Side-chain swaps in a minibinder against a cyclic diguanosine monophosphate-binding protein

The target is a bacterial protein that binds the signalling molecule cyclic diguanosine monophosphate. The site addressed here is a largely hydrophobic surface of helices, strands and loops, bordered by charged residues near both ends of the chain.

Target sequence: MTERRRFSRIIYQAPALIEQGDSVMQATIQDLSLHGLRLQTEDAKSLDLSLPVEVGFSFTQSEQVVQLRASIVLITGNEIRLKINNIDLESISQLKRFIELNVGNDELLHRELEHLANLGEE

Starting binder, 70 residues in three helices: SLLSKEELRTLGLSFIIWAVTYVIAARRKNGGTVTREDREEFIENLREEAKDFLSEKQIQLMIKFFERFV

The predicted pose of the binder on its target:
């Protein structure tokens, strides 16, 4: 498992909530990368792989909760691998505000965010 | 590129979430800063994950964004 450890050495394993339909379960984030999320939960078997999930977690322990819409890529035992599809509008706003507070709110930042959002326009 | 436009957009979103989360975790671990070691680790991991999917230009855009936090 050493190869994935170098990708997530300092990622904080944070509690998360996974929702699908009426099901709500607690999970912990194991890894976060370009490919999305890997989470651990005892309740993985109750999920329908063909349906999307909502995932909520916090960037900080007390301030911001991010809500993601995701697809299930794979479930192996208690491990769930998710691909992030969307983030809700409130969470987008909170994410942008956090970024601006940390690095400033300038024209270069906005251009960089636009370029990242338009990676497919190469 | 084998990725669709939608897949590239979600990959950009995943990157932003990853980078911000990494910075928050690194600062918490290091008393408010992103150390040179943590910066280098993130960039190395980013290049390794992106090498089969993204151009060098796209990778440099991601690195530029991340480096605003350090």
């Amino acid at each position: 498992m050493t190869e994935r450890r170098r990708f997530s050495r300092i990622i904080y394993q944070a509690p998360a909530l996974i929702e699908q339909g009426d099901s709500v379960m607690q999970a912990t984030i194991q890894d976060l990368s370009l490919h999305g999320l890997r989470l651990q939960t005892e309740d993985a078997k109750s999920l329908d792989l063909s349906l999307p999930v909502e995932v909520g977690f916090s960037f900080t322990q007390s301030e911001q909760v991010v809500q993601l819409r995701a697809s299930i890529v794979l479930i192996t035992g208690n491990e769930i691998r998710l691909k992030i599809n969307n983030i809700d509008l409130e969470s987008i706003s909170q994410l942008k505000r956090f970024i601006e507070l940390n690095v400033g709110n300038d024209e270069l930042l906005h251009r960089e965010l636009e370029h990242l959002a338009n990676l497919g326009e190469e | 590129s084998l990725l669709s436009k939608e897949e590239l957009r979600t990959l950009g979103l995943s990157f932003i979430i990853w980078a911000v989360t990494y910075v928050i975790a690194a600062r918490r671990k290091n008393g408010g800063t992103v150390t040179r070691e943590d910066r280098e680790e993130f960039i190395e991991n980013l290049r390794e994950e992106a090498k089969d999917f993204l151009s060098e230009k796209q990778i440099q855009l991601m690195i530029k964004f991340f480096e605003r936090f350090v």

Nothing here is measured in a laboratory: structures and outcomes are all computed. Each variant is made from, and compared with, the best design so far, called the incumbent.

The first variant, Q58->H + K64->E, is predicted to bind better and becomes the incumbent. Both swaps lie in helix 3. H58 stays against target L119 but trades a hydrogen bond to that residue's backbone for one to target E122. E64 turns a salt bridge with target E112 into a pairing of like charges, so histidine seems the likelier benefit, although neither swap is isolated.

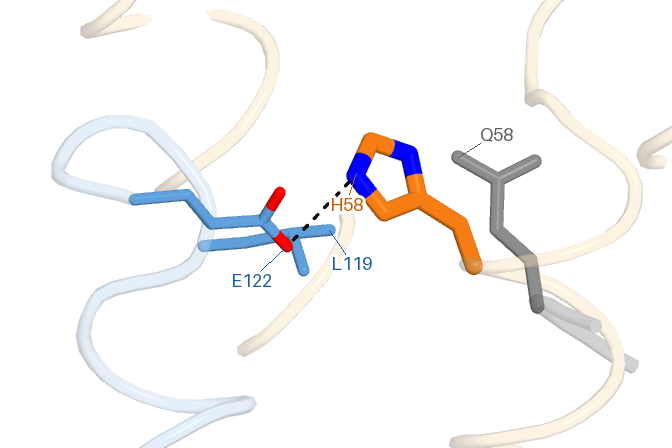
Q58->H beside target L119 and E122, with the old side chain gray, the new one orange and target residues blue. The close-ups each come from a single predicted structure, whose polar contacts are dashed; some don't hold up in repeat predictions, and the text doesn't count them.

L61->R leaves predicted affinity about the same and is not kept. In helix 3, leucine lies against target E112, H115 and L116. Arginine retains H115 and forms a salt bridge with target E122, while binder H58 loses its hydrogen bond there. The gains and losses may cancel.

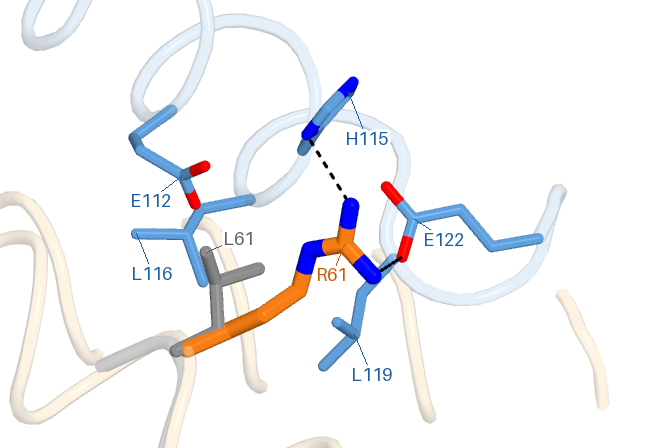
L61->R with target E112, H115, L116 and E122.

With I17->L + T21->V + R28->L + F65->Y, the modelled interaction gets weaker. The binder shifts, and position 17 in helix 1 leaves target I87 and L95 for L32 and F57. V21 and L28 reach target I11 and I10, respectively, but Y65 lacks phenylalanine's contacts with target L109 and L113. Poorer hydrophobic fit is plausible, though no single swap can be blamed.

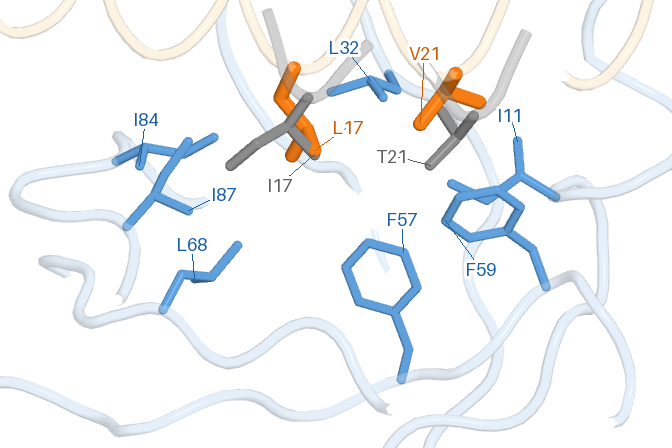
I17->L + T21->V among target I11, L32, F57, F59 and I87.

K29->F + D38->L + E49->M + F69->N comes out far behind in the prediction. In helix 2, M49 cannot reproduce glutamate's hydrogen bonds to target S33 and the L34 backbone, and position 38 lets go of target I10. N69 exchanges packing against target I99, N102 and V103 for a hydrogen bond to E112. The added contact of F29 with target R6 apparently cannot compensate.

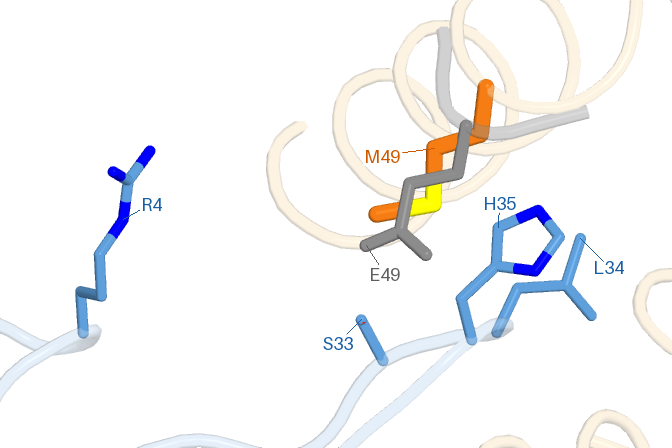
E49->M near target S33, L34 and H35.

R68->Y makes little difference to predicted affinity, so the incumbent stands. Both side chains reach from helix 3 to target L108 and L109. Tyrosine replaces the salt bridge to target E112 with packing, which suggests that this charge pair is replaceable.

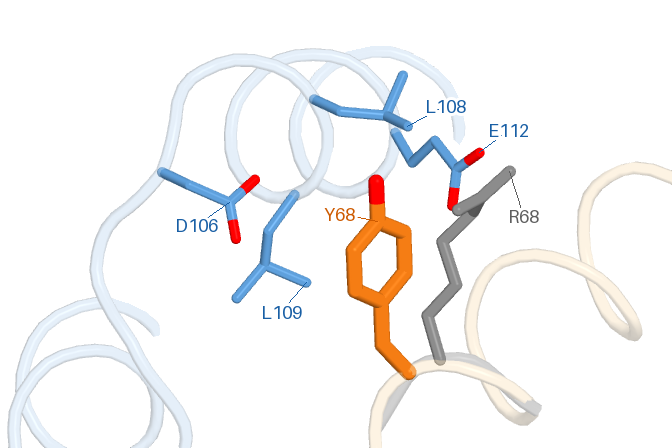
R68->Y with target L108, L109 and E112.

E6->T + H58->M comes out roughly level in the prediction and is set aside. Binder position 6 has little contact with the target either way. M58 keeps target L119 but loses the hydrogen bond to E122, hinting that this bond is not essential.

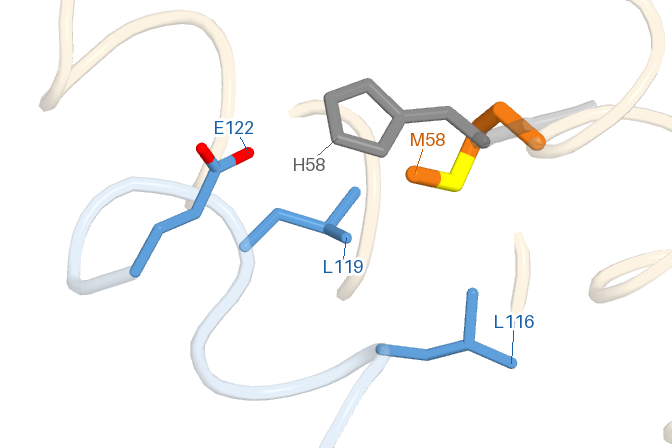
H58->M near target L116, L119 and E122.

F15->V is expected to enhance affinity and is carried forward. This helix 1 position keeps target L116 and now touches target L34, as do binder L46 and M62. The smaller side chain probably lets the helices settle around that leucine. The gain comes despite the loss of the bond between binder H58 and target E122.

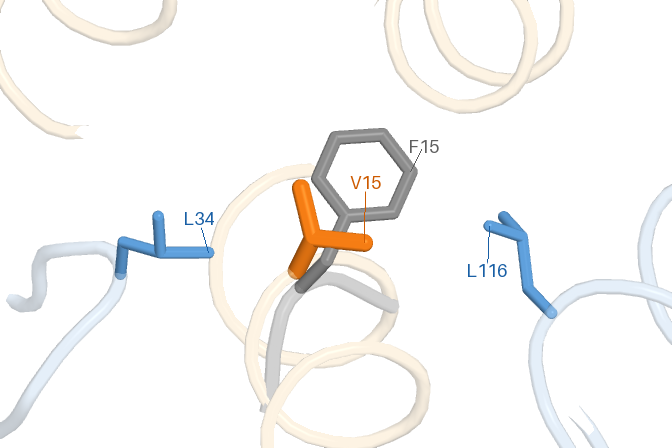
F15->V with target L34 and L116.

Predicted affinity is lower with E64->D. Either acid places a negative charge near target E112, and the contacts do not explain why the shorter one fares worse.

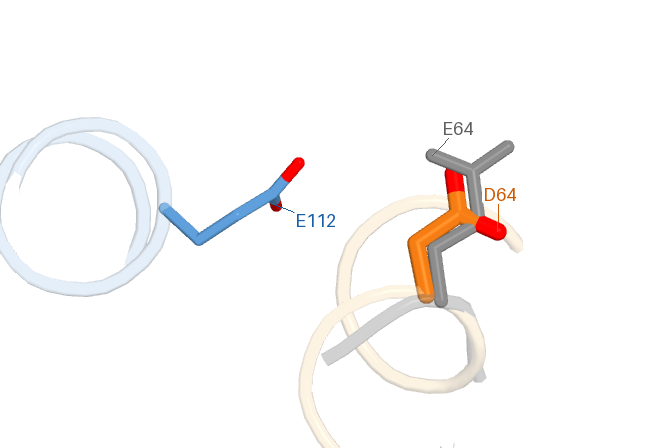
E64->D beside target E112.

R28->D is predicted to bind worse. From helix 1, arginine donates a hydrogen bond to the backbone of target Y12, whereas aspartate makes no lasting contact. It probably lacks both the reach and the donor groups to engage this loop.

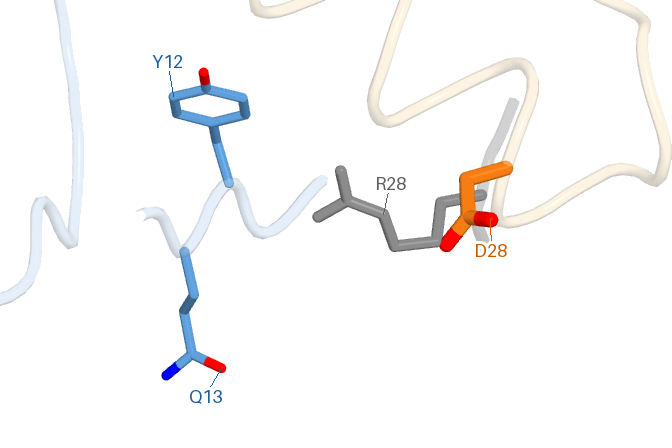
R28->D near target Y12 and Q13.

E41->D + E64->K weakens the modelled interaction. In helix 2, D41 keeps the backbone hydrogen bond to target R9 and gains a salt bridge with target R6, but loses the bridge to R9 and the bond to S8. Since K64 restores the salt bridge with target E112, the shortened acid is the likelier cause, though it is not tested alone.

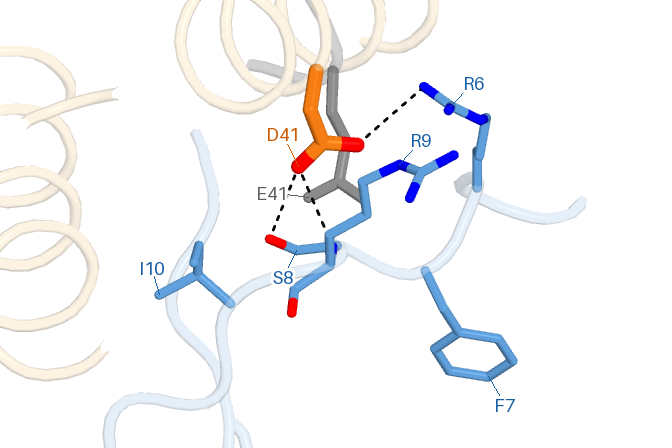
E41->D with target R6, S8 and R9.

S14->Y + N45->E is expected to reduce affinity sharply. The binder cannot be placed reliably, so the new contacts are unknown. In the incumbent, S14 just grazes target L34, I84 and I87, and N45 rests against target R6. Tyrosine may simply be too large for the space at position 14.

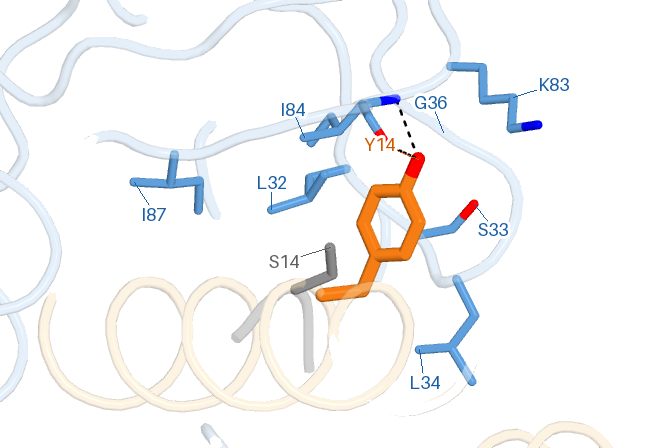
S14->Y among target L34, I84 and I87.

G12->E + L46->K is predicted to bind far worse, again with no trustworthy model of the complex. Binder G12 sits close to target L116 and L119, and binder L46 lies against target L34. Both swaps bring a charge to a leucine surface, where shedding water would probably be costly.

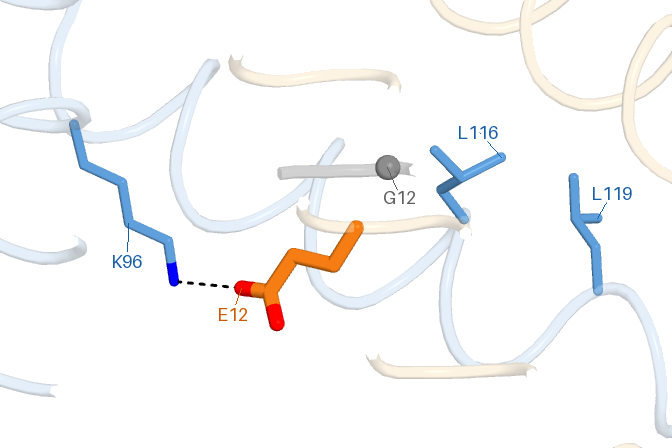
G12->E near target K96, L116 and L119.

With T10->I, predicted affinity is essentially unchanged, and threonine stays. Isoleucine extends this helix 1 contact from target I84 to N85 and N86. Losses elsewhere, including the contact of binder I17 with target I87, may offset it.

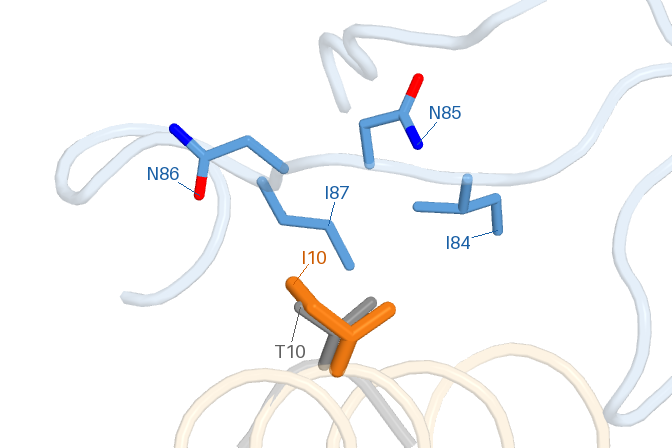
T10->I alongside target I84, N85 and N86.

S14->V + V20->I + L61->R + E64->K comes out ahead in the prediction and becomes the incumbent. V14 nestles against target L34 and I84, which serine hardly reaches, while I20 keeps target F59, F98 and I99. R61 bonds to target H115 and E122, and K64 pairs with target E112. Fuller packing and complementary charges may both help. No swap earns sole credit, and L61->R was neutral by itself in an earlier incumbent.

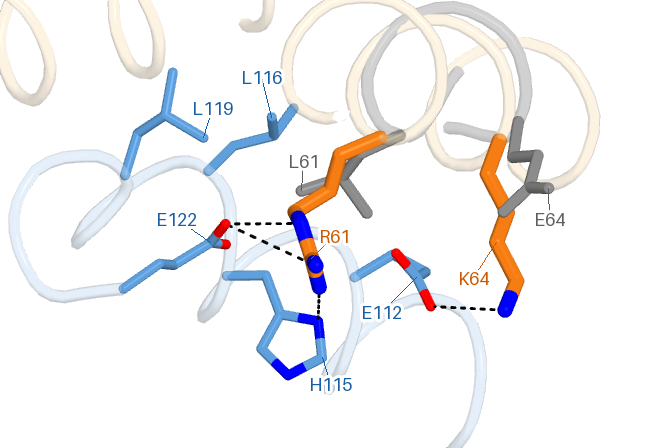
L61->R + E64->K with target E112, H115 and E122.

T21->Y lowers predicted affinity. Tyrosine keeps target Y12 and F59 and adds A14, F57 and a hydrogen bond to the S58 backbone. However, binder V14 loses target L34 and binder I17 loses target I87. The ring may win its contacts by unseating its neighbors on helix 1.

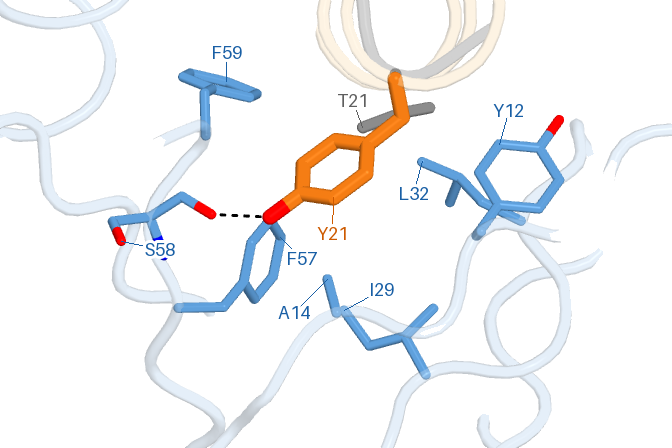
T21->Y among target Y12, A14, F57, S58 and F59.

The modelled interaction gets weaker with G12->V. Valine touches target L116 and L119 more fully than glycine, but binder R9 loses its salt bridge to target E121, and binder T10 its bond to the target N85 backbone. A side chain here may keep helix 1 from seating closely.

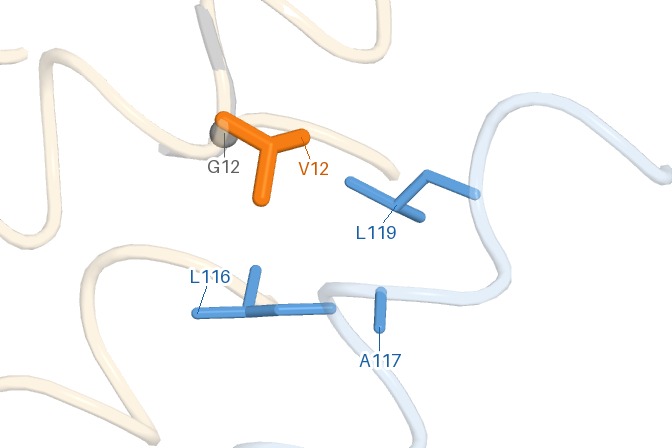
G12->V beside target L116, A117 and L119.

G12->A + R61->L falls behind in the prediction. Alanine meets the same target leucines as valine, and the bridge to target E121 again disappears. L61 still touches target H115 but gives up the polar bonds to H115 and E122. Either swap could be responsible.

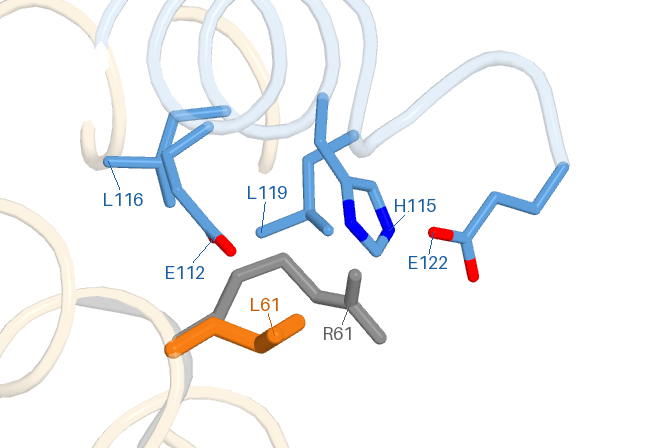
R61->L with target H115 and E122.

Predicted affinity is much lower for K5->T + D38->W + E49->N + K64->H. The binder moves, and positions 5, 38 and 64 disengage from target G120, I10 and E112, respectively. The shorter N49 loses the hydrogen bonds to the target loop from S33 to H35. These scattered losses cannot be weighed separately.

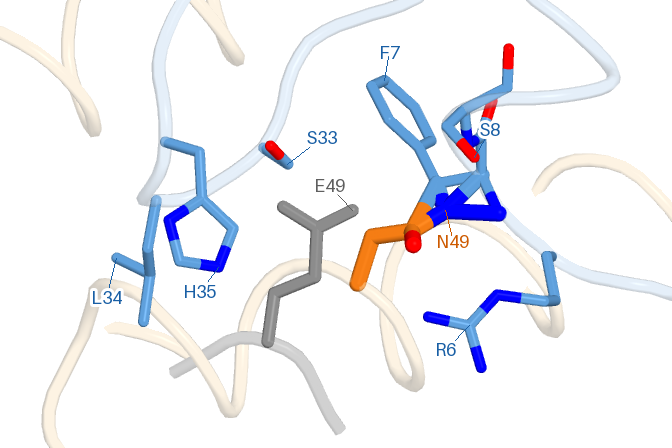
E49->N with target R6, F7, S8, S33, L34 and H35.

K5->Y + D38->M is expected to reduce affinity greatly. Y5 keeps target G120 and adds E121, while binder R9 loses its salt bridge there. M38 loses target I10. Every variant replacing D38 has fared far worse, which suggests that the aspartate matters, although other swaps always accompany its loss.

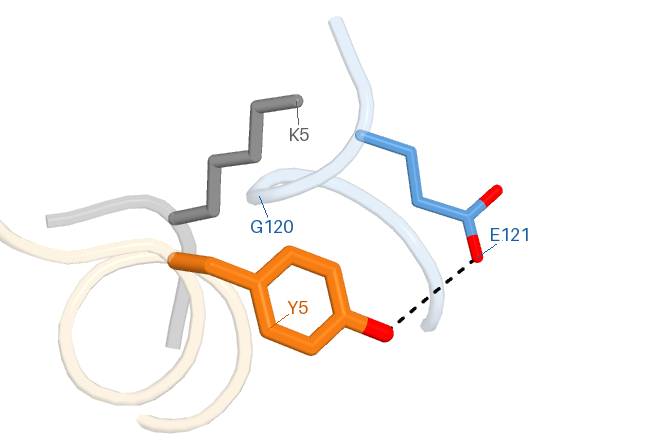
K5->Y beside target G120 and E121.

The best design overall carries S14->V + F15->V + V20->I + Q58->H + L61->R, with position 64 back at its original lysine. It is predicted to bind far better than the start, and its interface is modelled with confidence.

Final sequence: SLLSKEELRTLGLVVIIWAITYVIAARRKNGGTVTREDREEFIENLREEAKDFLSEKHIQRMIKFFERFV

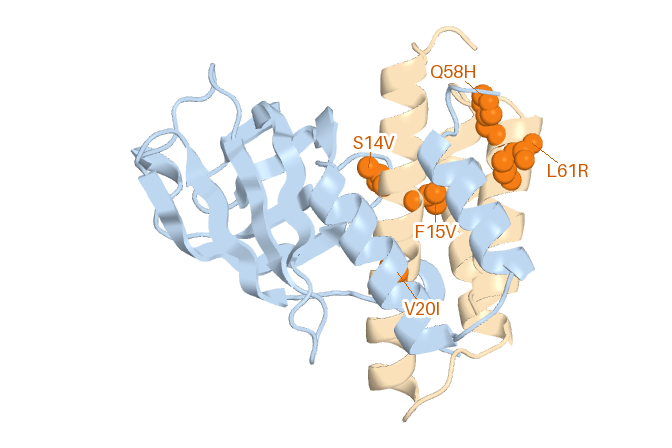
The final complex, with the target pale blue, the binder pale orange and side chains that differ from the start as orange spheres.

The predictions favor a binder whose first helix presents a closely fitted hydrophobic face. Binder L13, V14, V15, I16, I17 and I20 cover a surface that includes target L34, F59, I87, L95 and L116, supported by W18 against target L32 and by F65 and F69 against target I99 and L109. Fit appears to matter more than bulk: valine is preferred to phenylalanine at 15, threonine to tyrosine at 21, and glycine to valine at 12.

Around that face, the favored design keeps R28 as a hydrogen bond donor and the acids D38, E41 and E49 against the target loops at S8 to I10 and S33 to H35. Binder R61 and K64 complement target E122 and E112, although their benefit is not shown separately, while positions 10, 58 and 68 tolerate the alternatives tried. The predictions argue against large rings at 14, 15 and 21, any side chain at 12, charges facing the target's leucines, and replacing the helix 2 acids that meet the target. Those warnings are firmest where a single swap supports them.